# Interface edits in a nanobody against a bacterial DUF4177 domain-containing protein

Target sequence: MKQYKYKIVDTRDVETAGLFKGRKREDVESYLNTLGSAGWELVNVDFRELEGGLEFAGVMKKEI

Starting nanobody (VHH) sequence: EVQLVESGGGVVQPGGSLRLSCAASGFTFSVYVMYWYRQAAGIERELIASIGPGNRANYVDSVKGRFTISRDNSENTMYLQMNSLRAEDTGLYYCAATDVDNWPPDSENDFDYWGQGTLVTVSS

Predicted structure:
């Protein structure tokens, strides 16, 4: 039986990861690609327009 | 046994260059996010640069354009090339590491490993 672990990710995690302010799309992609290189798969993501810009929240999984 | 060992610090004049190394052992270097921190006398340790497994580098504004972080996964070593050094760059430089599975850490207490530091002195 396959087992998974899950990680919740959001816009704040990109900032906490030490990524510079810049083009937010590229920063989010870099963050997700880094997790992907370690085996994390994006399960779902939601983008929201809030005061001050576009934000996201999502769930990733990794088979264990 | 895990070790992070910094080297390459020294005394240099303003405008000069230094290259720091962080040699890692005892863990799977290729899946860690690696960091350089510095601590000047009398202030808290500050993040200056990070580099992920995919070689994507990030810098604080004060070192952009002057410092270059890099890594060589085959040598288990991270580097910091420091150019155009200024007096305010003086400090103790530390490397640190976080497993990507636990990335990003909530605080410095959540880093998996820290080095002992190498001293950089920029004096006129």
């Amino acid at each position: 039986m396959k087992q998974y672990k899950y990680k919740i990710v959001d816009t704040r995690d990109v900032e906490t990861a030490g990524l510079f302010k810049g083009r937010k799309r590229e920063d989010v992609e870099s963050y997700l690609n880094t997790l992907g290189s370690a085996g994390w798969e994006l399960v779902n993501v939601d983008f929201r327009e809030l005061e001050g810009g576009l934000e996201f929240a999502g769930v990733m999984k990794k088979e264990i | 046994e895990v070790q992070l060992v910094e080297s390459g610090g020294g005394v240099v004049q303003p405008g000069g260059s230094l290259r720091l190394s962080c040699a890692a052992s005892g863990f799977t270097f290729s899946v860690y996010v690696m960091y350089w921190y510095r601590q000047a006398a009398g202030i808290e340790r500050e993040l200056i640069a990070s580099i992920g497994p995919g070689n994507r580098a990030n810098y604080v504004d004060s070192v952009k354009g002057r410092f270059t972080i890099s890594r060589d996964n085959s040598e288990n070593t991270m580097y910091l090339q420091m150019n155009s050094l200024r007096a305010e760059d003086t400090g103790l430089y530390y490397c640190a590491a976080t497993d990507v599975d636990n990335w990003p850490p909530d605080s410095e207490n959540d880093f998996d490993y820290w080095g002992q530091g190498t001293l950089v002195t920029v004096s006129s």

The site on this DUF4177 protein is largely helical, spanning R12 to G18 and S30 to A38. Target strands add K5, K7 and K62, and loops add L19, K21 and W40. Numbering is sequential along each chain, and every edit is in the nanobody. All structures and binding changes are computed predictions, unconfirmed by measurement.

## Round 1: P105A

P105A alters CDR3 in the starting design, which cannot be placed reliably on the target. For this variant, predicted binding stays about the same. Its placement is also uncertain, so contacts explain nothing, and the start is retained.

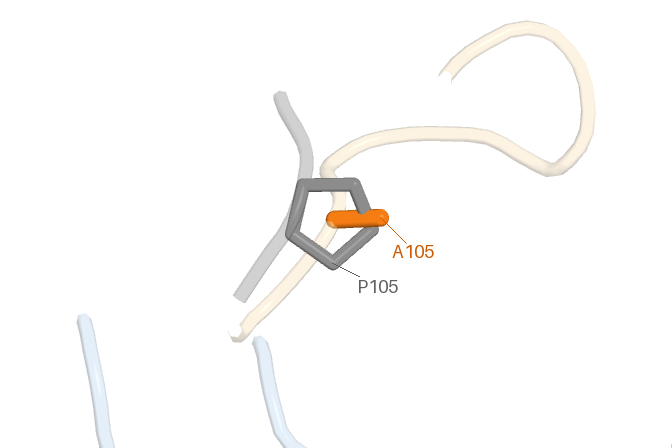
P105A has no target residue near enough to draw; close-ups show old side chains in gray, new ones in orange and target residues in blue. Each close-up shows one of several predicted models, with close polar atoms joined by dashes; some don't hold up in repeat predictions, and the text doesn't count them.

## Round 2: N58W

N58W enlarges a CDR2 residue with no assignable contacts. Modelled with the target, the variant is seemingly no different as a binder. Its position remains unresolved, and the edit is dropped.

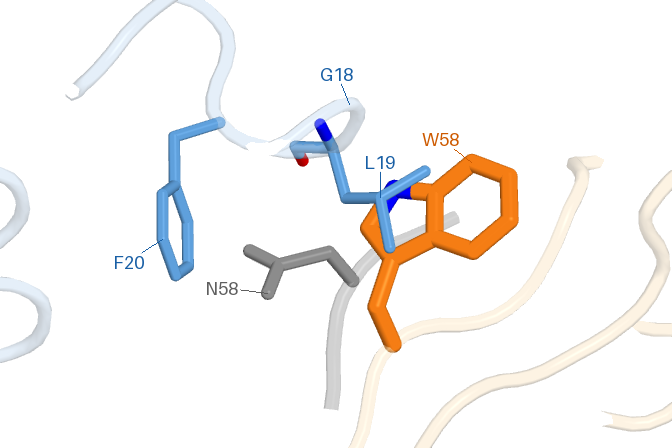
N58W with target G18, L19 and F20.

## Round 3: D106Y

D106Y replaces a CDR3 aspartate whose contacts are likewise undefined. Following this edit, the complex shows greatly improved predicted binding, making it the best design so far. The nanobody now takes a definite position, with Y106 lying against target R12 and T16 and hydrogen-bonding to the side chain and backbone of D13. Tyrosine plausibly supplies a packing surface while removing repulsion near that acidic residue.

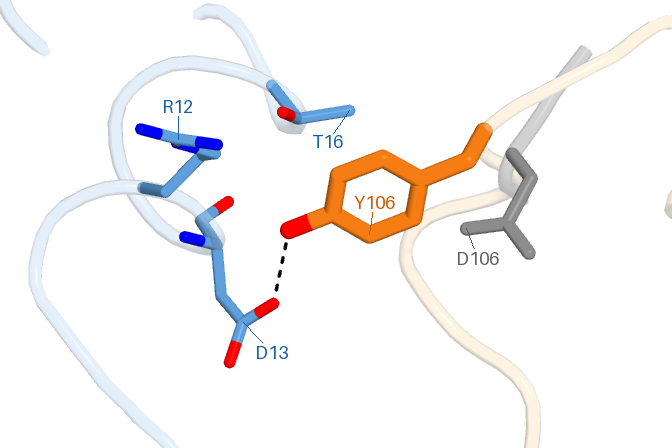
D106Y with target R12, D13 and T16.

## Round 4: R56V+W103N

Before these edits, R56 in CDR2 rests on target S30. W103 in CDR3 meets target A17, L19, Y31, T34 and L35, and its backbone hydrogen-bonds to K7. For the double variant, predicted binding strength shrinks sharply. No reliable placement survives. Losing the indole from a largely hydrophobic patch is a likely cause, although this round cannot separate the edits.

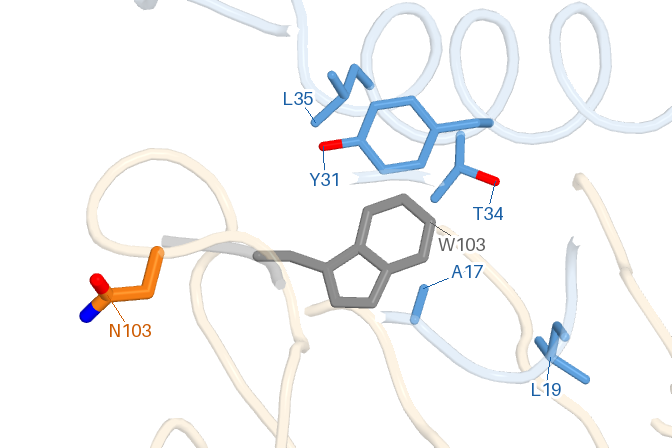
W103N with target A17, L19, Y31, T34 and L35.

## Round 5: D101W

D101W replaces a CDR3 aspartate that forms salt bridges with target K5 and K62, touches and hydrogen-bonds to W40, and bonds through its backbone to K7. The modelled variant appears a far weaker binder. Its placement becomes uncertain, perhaps because the target lysines lose their countercharge.

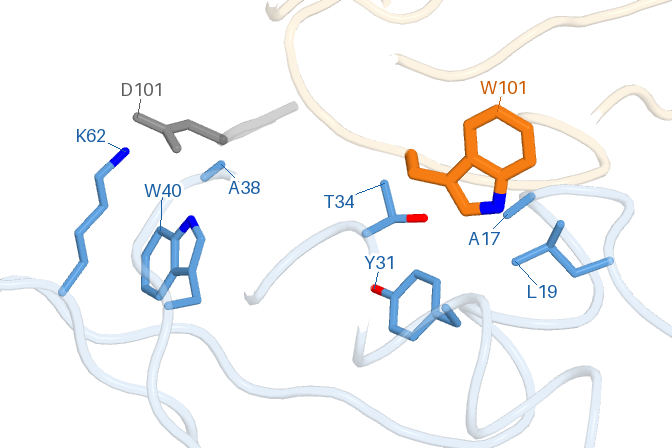
D101W, laid onto the earlier pose, with target residues including Y31, W40 and K62.

## Round 6: P104N

P104N removes a CDR3 proline nestled among target D13, T16, A17 and Y31. Following the edit, computed binding is severely impaired. The nanobody has no dependable orientation, suggesting that proline both fills this space and shapes the loop.

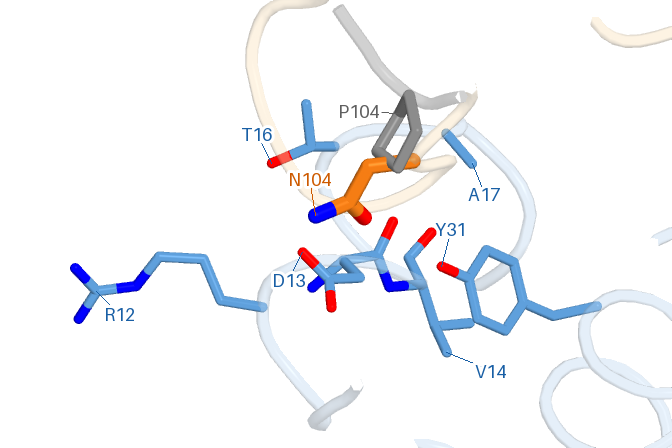
P104N, laid onto the earlier pose, with target residues including D13, T16, A17 and Y31.

## Round 7: N58F+P105L

These edits replace N58, which lies against target G18 and L19, and P105, which grazes target T16. For this variant, predicted binding strength falls steeply. F58 keeps only target G18, while L105 still grazes target T16. Such small contact changes neither explain the large loss nor identify the responsible edit.

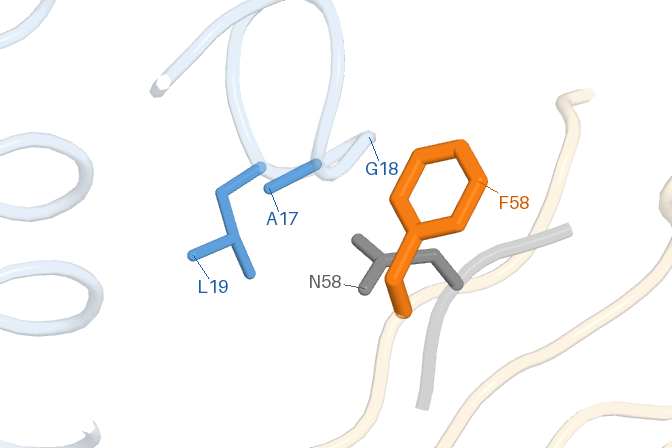
N58F with target A17, G18 and L19.

## Round 8: P53Q

P53Q changes a CDR2 proline in faint contact with target T34. In the model, the variant seems to bind about equally well. Q53 brushes target T34, S37 and A38, and binder N58 gains a hydrogen bond to the backbone of target A17. These additions apparently count for little, and P53 stays.

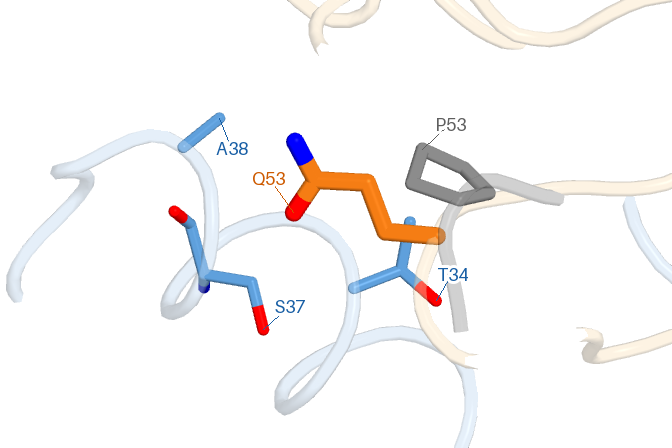
P53Q with target T34, S37 and A38.

## Round 9: W103I

W103I puts a smaller hydrophobic residue where tryptophan spans target A17, L19, Y31, T34 and L35. Following this edit, the complex shows much poorer predicted binding. It can no longer be modelled with confidence, which suggests that hydrophobicity alone cannot replace the broad ring.

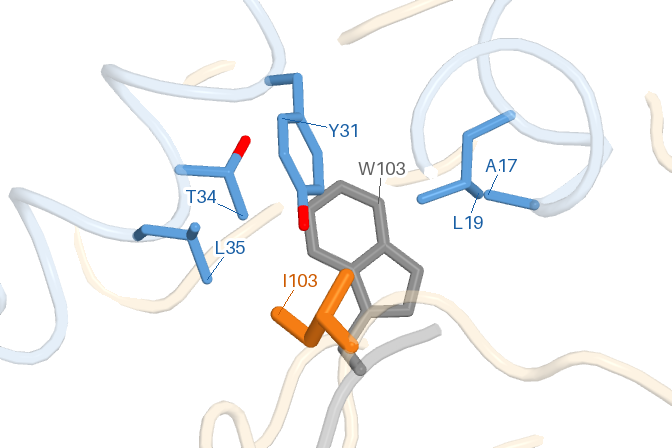
W103I with target A17, L19, Y31, T34 and L35.

## Round 10: Y106G

Y106G removes the side chain that engages target R12, D13 and T16. For this variant, expected binding strength drops heavily. G106 makes no lasting contact. Since glycine also lacks the original negative charge, tyrosine probably contributes more than relief from repulsion.

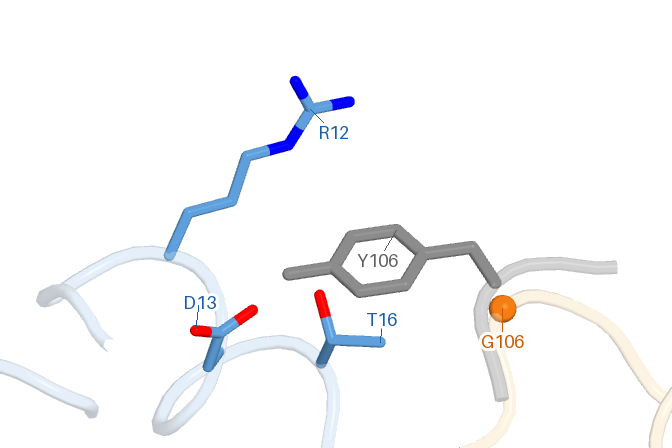
Y106G with target R12, D13 and T16.

## Round 11: D101V

D101V substitutes a compact, nonpolar residue for the aspartate paired with target K5 and K62. Modelled in complex, the variant is seemingly a much weaker binder. As with tryptophan, no clear placement emerges, pointing to lost charge and hydrogen bonding more than to size.

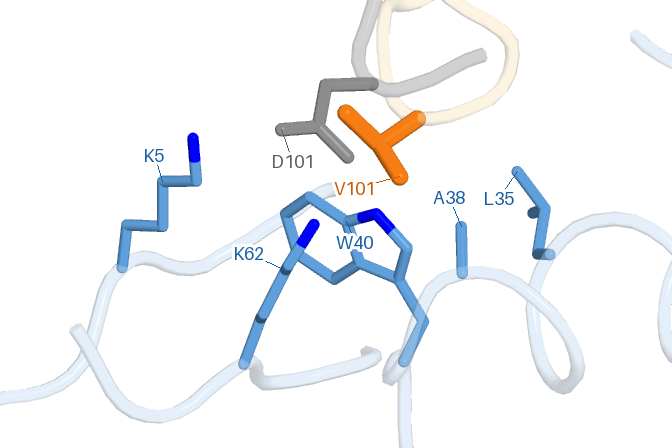
D101V, laid onto the earlier pose, with target K5, L35, A38, W40 and K62.

## Round 12: G54L

G54L adds a side chain at a CDR2 position with no consistent target contact. Following the edit, predicted binding improves, and G54L joins D106Y in the best design so far. L54 lies against target N33 and S37, binder P53 settles onto target T34, and binder R56 hydrogen-bonds to target S30. Leucine may seat CDR2 more closely along the helix.

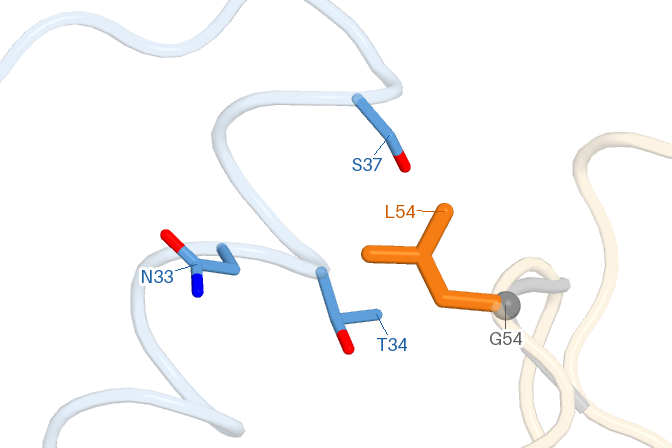
G54L with target N33, T34 and S37.

## Round 13: G52T+R56T

Both edits fall in CDR2, where G52 has no regular partner and R56 now forms a salt bridge with target D27 while touching and hydrogen-bonding to S30. For this variant, predicted binding strength grows, and both edits are carried forward. T52 takes over from binder P53 against target T34, while T56 keeps only the hydrogen bond to target S30. A closer fit may outweigh the lost salt bridge, but neither edit can be credited alone.

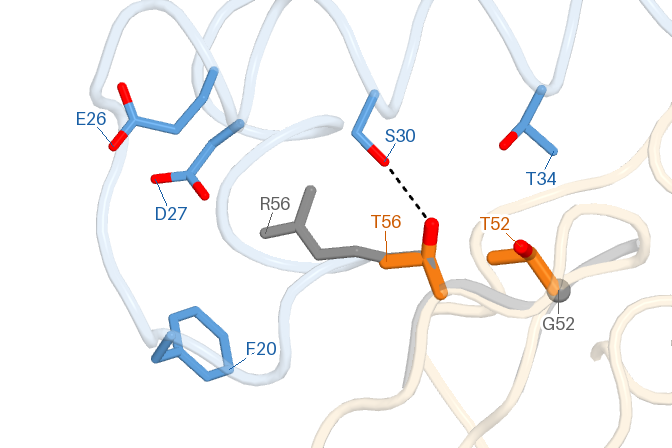
G52T+R56T with target F20, E26, D27, S30 and T34.

## Round 14: V100I

V100I lengthens a CDR3 side chain resting on target T34, L35 and A38. The modelled variant appears essentially no different as a binder. I100 keeps those partners, although binder W103 loses its backbone hydrogen bond to target K7. The extra carbon seems tolerated without benefit, and valine remains.

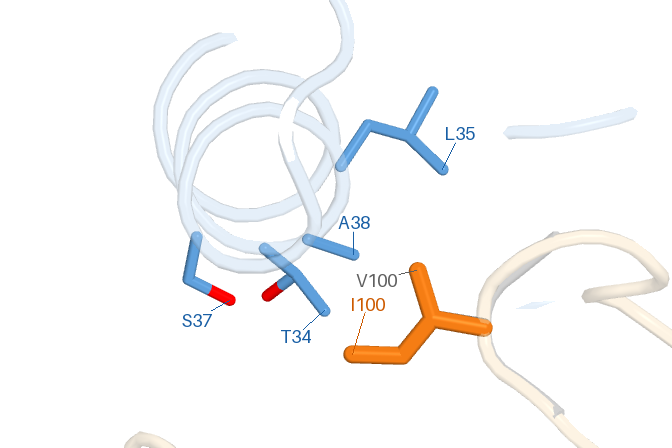
V100I with target T34, L35, S37 and A38.

## Round 15: P104N

P104N recurs with the revised CDR2, the proline still contacting target D13, T16, A17 and Y31. Following the edit, the complex shows greatly impaired predicted binding. N104 only skims target D13. Binder N58 loses target G18, W103 its backbone bond to target K7, and Y106 its bond to the backbone of target D13. This spread suggests that proline organizes the wider interface.

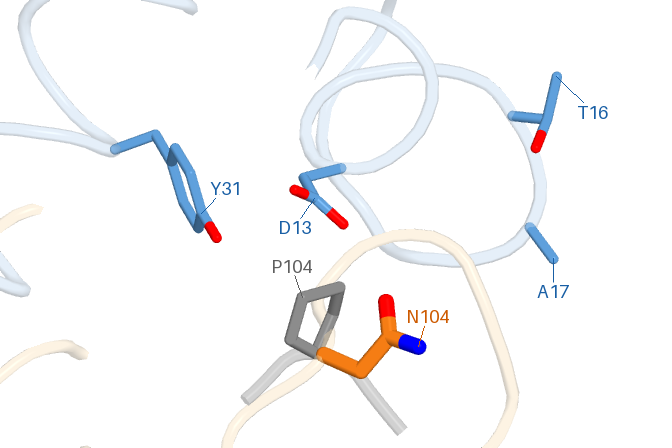
P104N with target D13, T16, A17 and Y31.

## Round 16: N55D+N58G

Of these CDR2 asparagines, N55 has no persistent contact, whereas N58 meets target G18 and L19 and hydrogen-bonds to K21. For the double variant, computed binding strength shrinks. D55 remains unengaged, and G58 only brushes target G18, L19 and F20. A looser hold on this loop is the likelier cause, though the added charge may contribute.

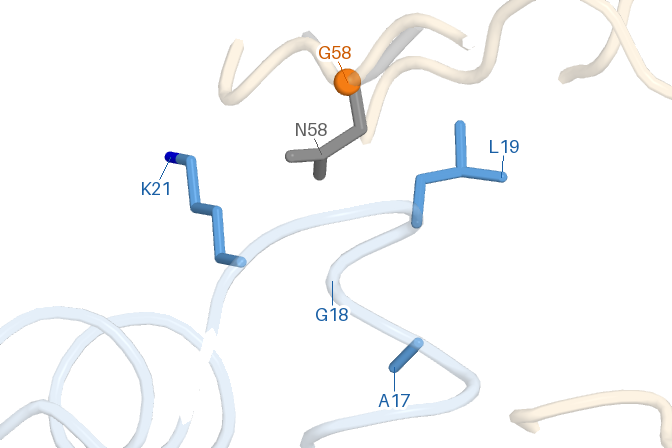
N58G with target A17, G18, L19 and K21.

## Round 17: N55D+Y106R

The unengaged N55 changes together with Y106, which rests on target R12 and T16 and hydrogen-bonds to R12 and D13. Modelled with the target, the variant seems a weaker binder. R106 makes only a salt bridge with target D13, and binder W103 loses its backbone bond to target K7. The ion pair may not replace tyrosine's contacts, but an effect of N55D cannot be excluded.

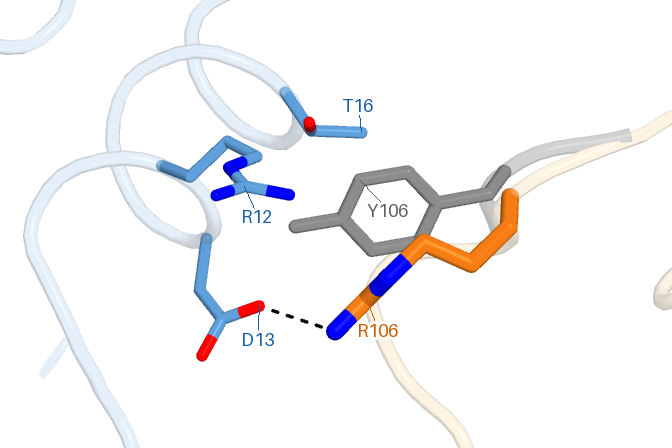
Y106R with target R12, D13 and T16.

## G52T+G54L+R56T+D106Y and what the target favors

The best design overall carries G52T+G54L+R56T+D106Y, has a confidently modelled interface and is predicted to bind far better than the start.

Final sequence: EVQLVESGGGVVQPGGSLRLSCAASGFTFSVYVMYWYRQAAGIERELIASITPLNTANYVDSVKGRFTISRDNSENTMYLQMNSLRAEDTGLYYCAATDVDNWPPYSENDFDYWGQGTLVTVSS

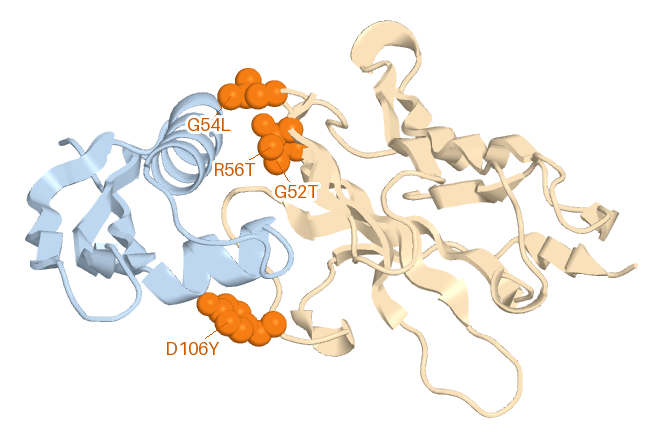
The final complex, with the target pale blue, the binder pale orange and side chains that differ from the start as orange spheres.

The predictions favor an interface anchored by CDR3. Binder position 101 suits an aspartate facing target K5 and K62, and 103 a tryptophan across target A17, Y31, T34 and L35. Proline is favored at 104, and at 106 a tyrosine that combines packing with hydrogen bonds around target D13. Either valine or isoleucine serves at 100.

CDR2 extends the interface, with leucine at 54 and the jointly tested threonines at 52 and 56 along the target helix. Binder N58 and framework L47 meet the loop at target L19.

The predictions argue against removing the charge at binder position 101, shrinking the rings at 103 or 106, or putting asparagine at 104 or aspartate at 106. They also favor keeping N58, although that evidence comes only from paired edits.